The site on this bacterial PIN domain-containing protein poses a mixed chemical problem. Its helices expose phenylalanine, tyrosine and leucine side chains, with lysines and histidines among and around them. A binder has to cover the nonpolar surface while leaving the charged groups either a partner or access to water.

Target sequence: MGLDLKPGDIIFLDTAPFIYFFKKHPEYFPALELFFNNLYETGAQAITSIITYIELTTHPARSGKHQLVRKYRDYLSHSENISLFPLNMDIADYVVDIRAKYHFKTPDAIQIGTAISCGADCIITNDKSWRRCEAIGVVLVEDL

Starting minibinder, 76 residues: SPYENMDESERRRLIREIQALLFELDVEDSVERLRREGIEEPTAEEIIRVIEELELIIPEDEMETFYANVRALLAQ

This is the structural model for those sequences.
Amino acid sequence: MGLDLKPGDIIFLDTAPFIYFFKKHPEYFPALELFFNNLYETGAQAITSIITYIELTTHPARSGKHQLVRKYRDYLSHSENISLFPLNMDIADYVVDIRAKYHFKTPDAIQIGTAISCGADCIITNDKSWRRCEAIGVVLVEDL
Amino acid sequence: SPYENMDESERRRLIREIQALLFELDVEDSVERLRREGIEEPTAEEIIRVIEELELIIPEDEMETFYANVRALLAQ
Repeated sequence: MGLDLKPGDIIFLDTAPFIYFFKKHPEYFPALELFFNNLYETGAQAITSIITYIELTTHPARSGKHQLVRKYRDYLSHSENISLFPLNMDIADYVVDIRAKYHFKTPDAIQIGTAISCGADCIITNDKSWRRCEAIGVVLVEDL
Repeated sequence: SPYENMDESERRRLIREIQALLFELDVEDSVERLRREGIEEPTAEEIIRVIEELELIIPEDEMETFYANVRALLAQ
């Protein structure tokens, strides 16, 4: 049934939810479509980090698809219920703590550290290994 | 503000535009891969096979639409 979203909820999205949604993944797209529609309808907030922007746009940019890069930027920057957070020193301090305690690779630690630093209630990801992080609730895309 | 949030109609249009451009990129990637493997003029069937192997299983009820879209891109 997915998450029961309410106003004031803050959900951190890893890169995979966006990929599955935009590629219309046959297994995961229906739940993600519902999630994004509920996000808009309830006024709950999705947040993500600069890592998501980089991961979504690197291959398009390498392939010369600059219109796609600009549209990804517009979507992440101008959707009412989605906020994109740059890396800063306050977030970096959380990232250091996450790496030191749980031994995540730097990109994953930036995602998790941003989620915690910016007050997310939980994280949505496809990566089961993130469950070892005890500092924040982790929801897998497959369980939406 | 030059960065005002988009309304629902604009958001839905942007989503569809991203999905379309990403599909075009997947087709182009598949064509490039097939050409490197020695297939200079890949068919729609060969392109879809590559996409299915790399990315996603295409639902049966979307398959004809997917084939039509690939053929339209190749005709450009």

All structures and outcomes here are computed rather than measured, with each effect judged by comparing predicted interfaces. At the start, the binder's first helix lies along the site, and loops reach its edges. Each step alters the incumbent, the best design so far.

## Step 1: position 5

The N5->T variant, modelled in complex with the target, is seemingly no different as a binder. N5, in the binder's opening loop, rests against target E80, whereas threonine only grazes target H78. The E80 contact appears to matter little, and N5 stays.

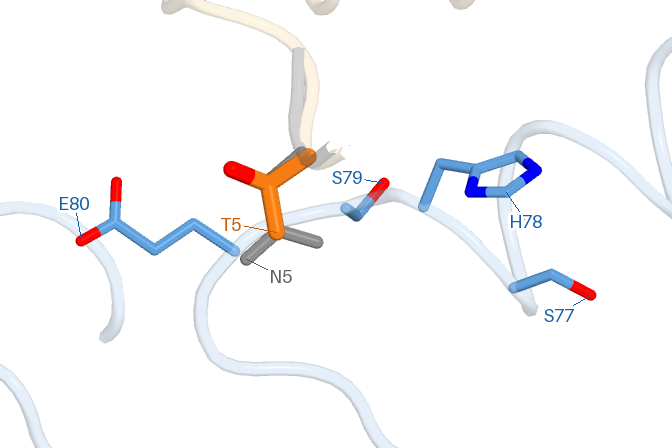
N5->T near target H78 and E80, with the old side chain gray, the new one orange and target residues blue. Each close-up shows one of several predicted models, with close polar atoms joined by dashes; the text goes by what most predictions agree on, which may be fewer bonds.

## Step 2: positions 4, 14, 26 and 29

Our calculations indicate that E4->A, L14->E, D26->E and D29->E together disfavor complex formation. Binder L14 lies against target K71, D74 and Y75, and glutamate replaces that packing with a salt bridge to K71. Binder E26 and E29 keep their links to target K23 and H59, while A4 loses a faint contact. Lost nonpolar cover at 14 is a plausible cause, though it is not isolated.

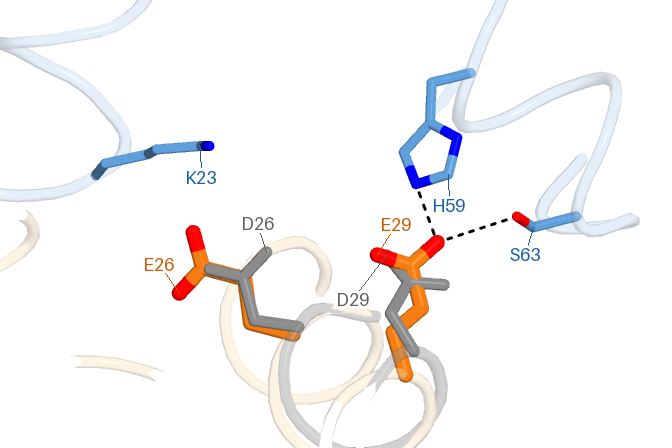
D29->E and D26->E with target K23, H59 and S63.

## Step 3: positions 8, 26 and 56

Adding E8->L, D26->P and L56->I to the binder is expected to make binding weaker. Position 8 still meets target Y40, but 26 loses its salt bridge to target K23, and loop residue 56 leaves the same lysine. Proline may also distort the first helix, which would fit the loss of binder D29's hydrogen bond to target H59.

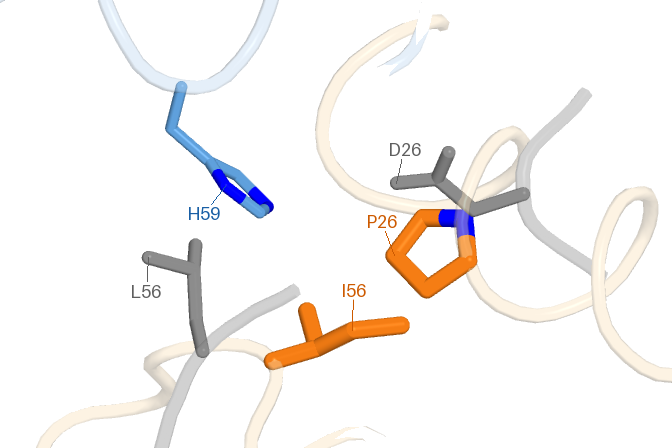
L56->I and D26->P with target H59, the old binder superposed on the new pose.

## Step 4: positions 8, 11, 17 and 19

The combination of E8->P, R11->S, E17->H and Q19->H is predicted to be unfavorable for binding. All sit in the first helix. Binder P8 still touches target Y40, but S11 does not. Position 17 gives up its salt bridge to target K71, and the hydrogen bond from 19 moves from the backbone of target F21 to that of F22. Any of these could contribute.

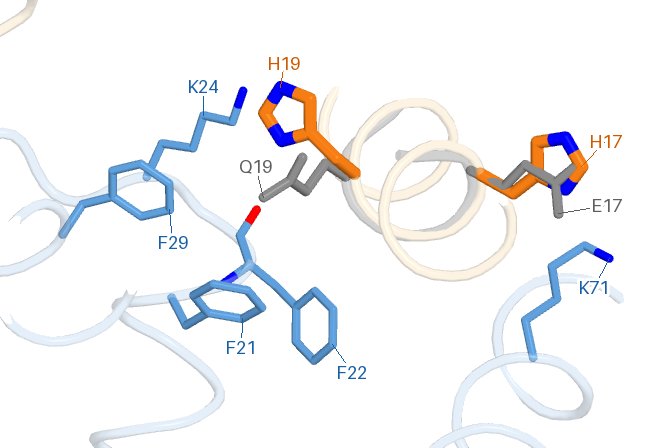
Q19->H and E17->H with target F21, F22, K24 and K71.

## Step 5: position 11

Were the binder to take on R11->L, the expected result would be essentially no change in binding. Arginine leans on target Y40, and leucine settles against target Y75 instead. Trading one aromatic neighbor for another seems an even exchange, so the incumbent keeps R11.

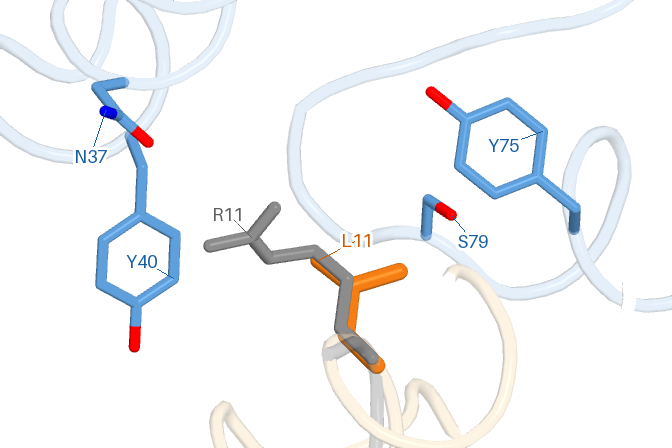
R11->L among target N37, Y40, Y75 and S79.

## Step 6: position 55

Modelled with the target, the E55->D variant seems to bind about as well as the incumbent. E55, in the binder's second helix, has no lasting target contact, and the shorter aspartate merely brushes target H25. With the same charge and little contact either way, the change is not kept.

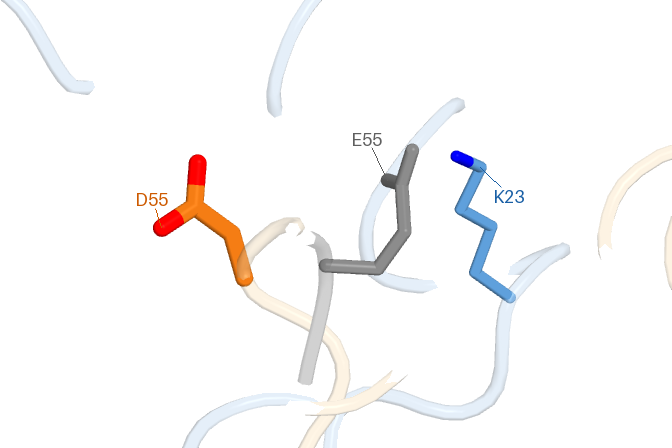
E55->D near target K23.

## Step 7: positions 22, 26, 32 and 48

Our calculations indicate that L22->A, D26->M, E32->R and I48->V together favor complex formation. Binder L22 sits against target F22 and K23, which alanine only skims. M26 replaces the salt bridge to target K23 with packing, plausibly along the lysine's hydrocarbon stem. Binder R32 grazes target S63, and 48 stays off the interface. The contacts do not clearly explain the gain. All four changes enter the incumbent.

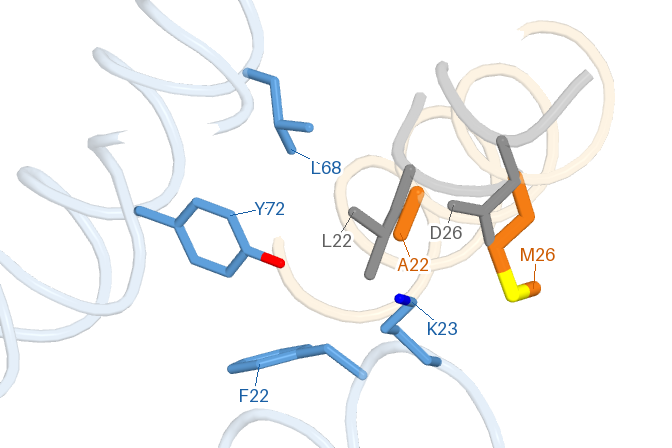
L22->A and D26->M with target F22, K23, L68 and Y72.

## Step 8: positions 11, 15, 22 and 29

Adding R11->K, I15->W, A22->M and D29->F should make predicted binding far weaker. The variant cannot be placed reliably, so its contacts are unknown. In the incumbent, I15 fits against target F21, F22 and Y75, and D29 hydrogen-bonds to target H59. Tryptophan may crowd that aromatic cluster, and a phenylalanine side chain cannot make the hydrogen bond.

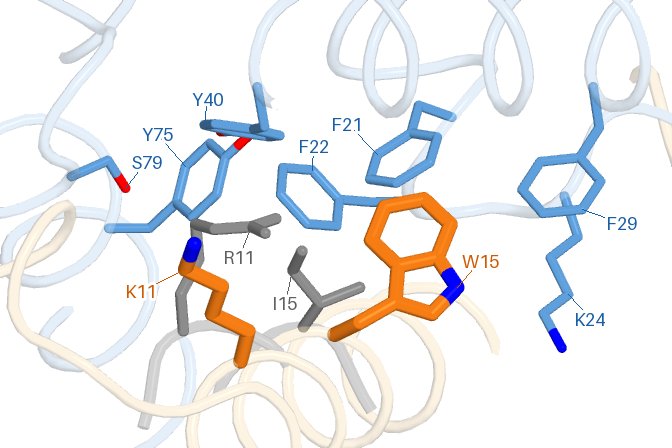
I15->W and R11->K overlaid on the earlier design's pose, with target F21, F22, Y40 and Y75.

## Step 9: positions 9, 21 and 26

Together, S9->T, L21->E and M26->A are computed to be unfavorable for binding. Position 9 has no regular target partner. Binder E21 keeps leucine's contacts with target L68 and K71, adding a backbone hydrogen bond to the first and a salt bridge to the second. Alanine at 26 no longer reaches target K23, a loss that may outweigh those additions.

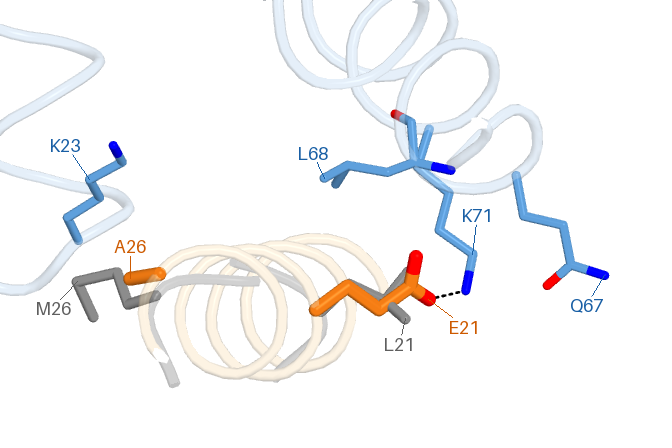
L21->E and M26->A with target K23, Q67, L68 and K71.

## Step 10: position 25

Were the binder to take on L25->E, the predicted result would be weaker binding. Leucine, in the first helix, covers target H59, P60 and K65. Glutamate retains the first two and forms a salt bridge with target K23. The ion pair apparently fails to repay the cost of putting a carboxylate in a nonpolar contact.

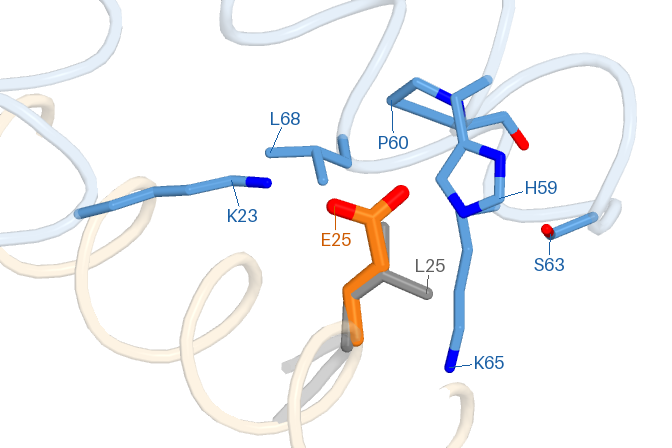
L25->E with target K23, H59, P60 and K65.

## Step 11: positions 15, 21 and 55

The modelled variant carrying I15->V, L21->E and E55->M is seemingly no different as a binder. Valine keeps isoleucine's aromatic partners, and binder E21 pairs with target K71. Position 55 exchanges the salt bridge it now has with target K23 for packing against target H25 and P26, plus a backbone hydrogen bond to H25. These effects may be small or may cancel, and none of the changes is kept.

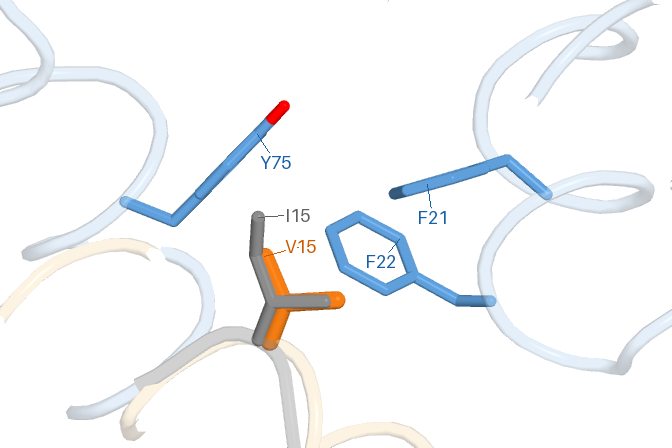
I15->V beside target F21, F22 and Y75.

## Step 12: position 21

Our calculations indicate that L21->E alone is neutral toward complex formation. Glutamate loses leucine's contact with target Q67 but gains a salt bridge to target K71 and a hydrogen bond to the L68 backbone. The incumbent stands. This result points toward M26->A as the likelier liability in step 9, although S9->T is not excluded.

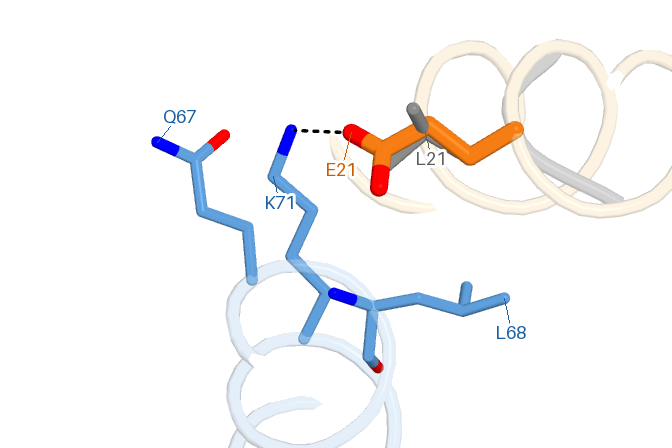
L21->E beside target Q67, L68 and K71.

## Step 13: positions 4, 6 and 28

Adding E4->Q, M6->H and E28->W is expected to weaken binding. Binder M6 rests on target H78 and shares a backbone-to-backbone hydrogen bond with it, E4 brushes the same histidine, and binder E28 forms a salt bridge with target K65. None of the replacements holds a contact, suggesting that the interface loosens at both ends.

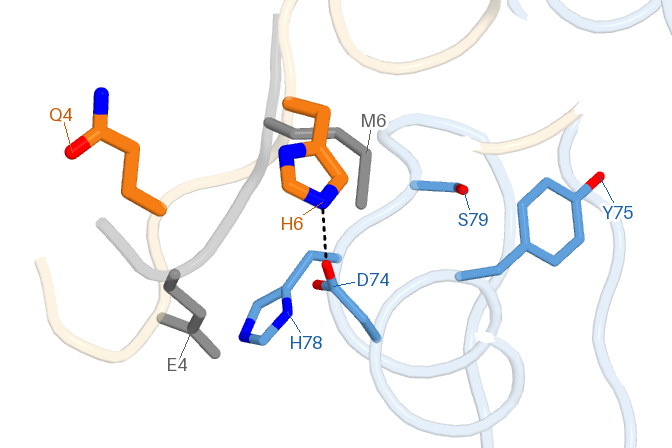
M6->H and E4->Q with target D74, Y75, H78 and S79.

## Step 14: positions 21, 55 and 56

The set L21->E, E55->M and L56->G is predicted to be favorable for binding. Binder E21 again pairs with target K71. M55 gives up glutamate's salt bridge but spreads over target K23, H25 and P26, with a backbone hydrogen bond to H25. Position 56 leaves target H25 and just grazes P26.

Compared with step 11, this variant retains I15 and adds G56, so either could make the difference. Glycine may give methionine room to settle. All three changes carry forward.

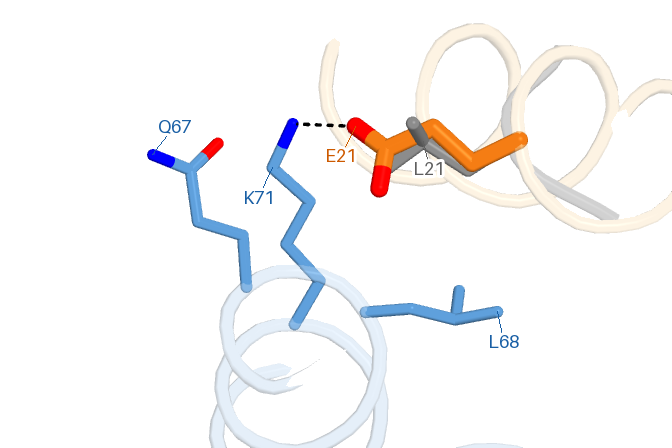
L21->E with target Q67, L68 and K71.

## Step 15: position 57

Were the binder to take on I57->P, the computed result would be an improvement in binding. Both residues make only glancing contact with target P26, so contacts do not explain it. Proline restricts backbone rotation and may steady the loop after the second helix. P57 joins the incumbent.

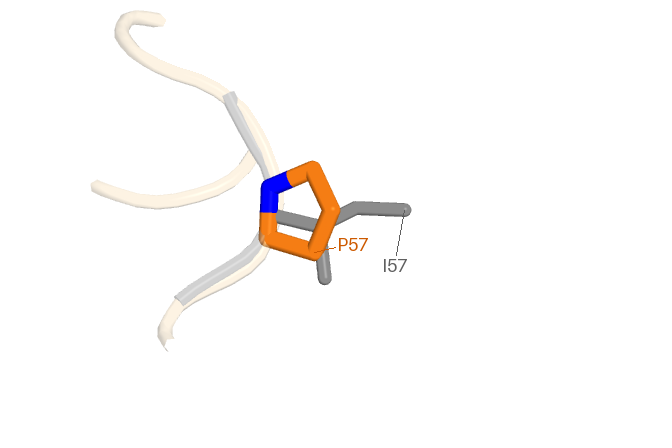
I57->P, with no target residue near enough to be drawn.

## Step 16: positions 25, 26 and 55

The variant with L25->E, M26->D and M55->E, modelled on the target, is seemingly a far weaker binder. Binder E25 and D26 both form salt bridges with target K23, while E55 keeps only a trace of methionine's contact with target K23, H25 and P26. Three acids near one lysine may repel each other and be costly to strip of water. L25->E is already suspect from step 10.

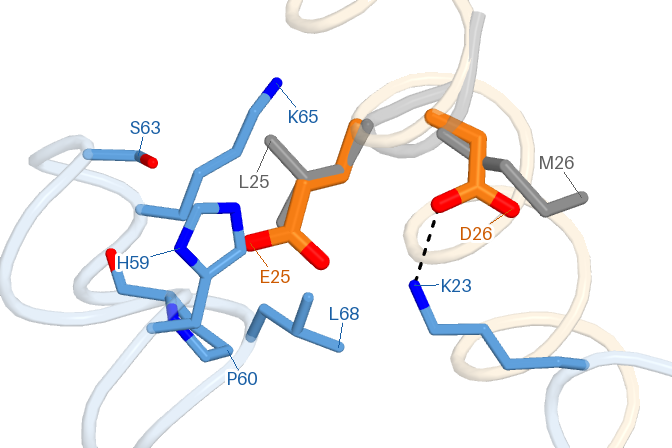
L25->E and M26->D with target K23, H59, P60 and K65.

## Step 17: positions 5, 19, 21 and 59

Our calculations indicate that N5->Q, Q19->Y, E21->F and P59->M together strongly disfavor complex formation. No trustworthy bound arrangement emerges. In the incumbent, Q19 hydrogen-bonds to the backbone of target F21, E21 pairs with target K71, and N5 and P59 contact target loops. Two aromatic rings may be too bulky for this helix face, but the cause is unresolved.

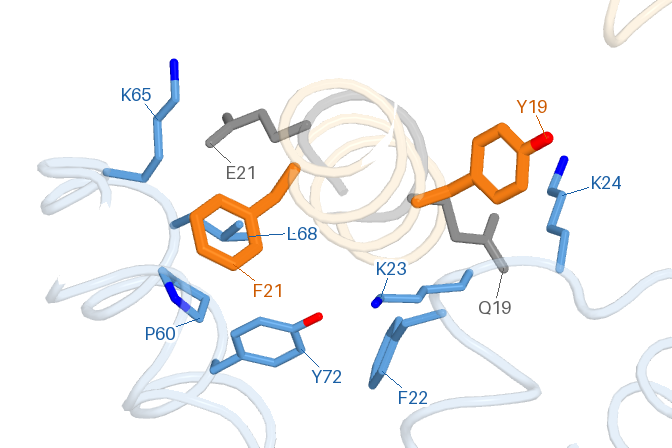
E21->F and Q19->Y overlaid on the earlier design's pose, with target F22, K24, L68 and Y72.

## Step 18: positions 6, 17, 29 and 57

Adding M6->S, E17->D, D29->M and P57->W should make predicted binding much weaker. Binder W57 gains contact along target K23 through P26, and D17 keeps the salt bridge to target K71. However, M29 loses the hydrogen bond to target H59, and binder residues 4 to 6 lose their hold on target H78 through E80. Release of that loop may dominate, though removing P57 could also cost.

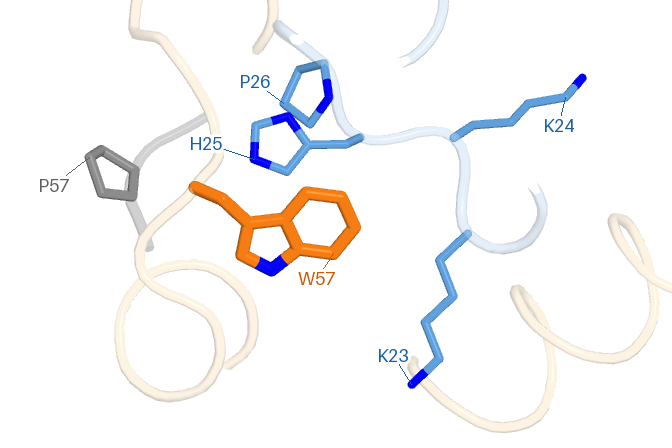
P57->W with target K23, K24, H25 and P26, the old binder superposed on the new pose.

## What the predictions favor

The best design is the incumbent from step 15, predicted to bind far better than the start. It carries L21->E, L22->A, D26->M, E32->R, I48->V, E55->M, L56->G and I57->P.

Final sequence: SPYENMDESERRRLIREIQAEAFELMVEDSVRRLRREGIEEPTAEEIVRVIEELMGPIPEDEMETFYANVRALLAQ

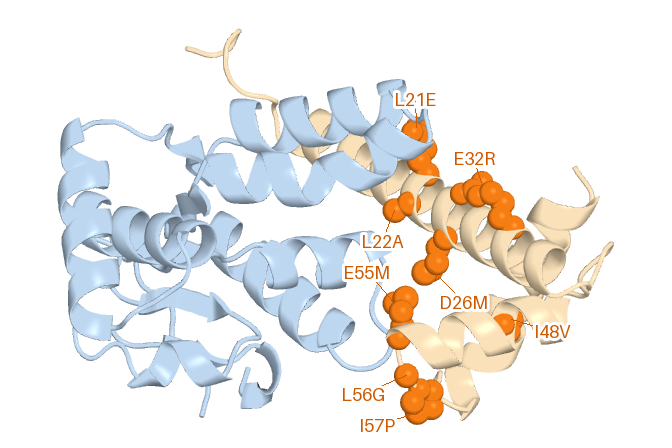
The final complex, with the target pale blue, the binder pale orange and side chains that differ from the start as orange spheres.

The predictions favor a helix with a moderately sized aliphatic face. Binder L14, I15 and I18 cover the patch around target F21, F22, Y72 and Y75, and binder L25 covers target H59 and P60. Polar side chains border this face: acids at 17 and 21 pair with target K71, an acid at 28 pairs with target K65, and Q19 and D29 hydrogen-bond to the target's F21 backbone and H59. Leucine serves about equally well at 21, and positions 5 and 11 also allow some latitude.

At the edges, the favored designs keep binder M6 against target H78 and lay M55 across target K23, H25 and P26, followed by glycine and proline. They also have alanine at 22 and methionine at 26, although only P57 shows a benefit in isolation.

The predictions argue against glutamate at 25 and against clustering acids around target K23, since extra salt bridges do not reliably improve computed binding. On the less certain evidence of combined changes, they also discourage proline in the first helix, large aromatics on its contact face, and replacements that release the opening loop.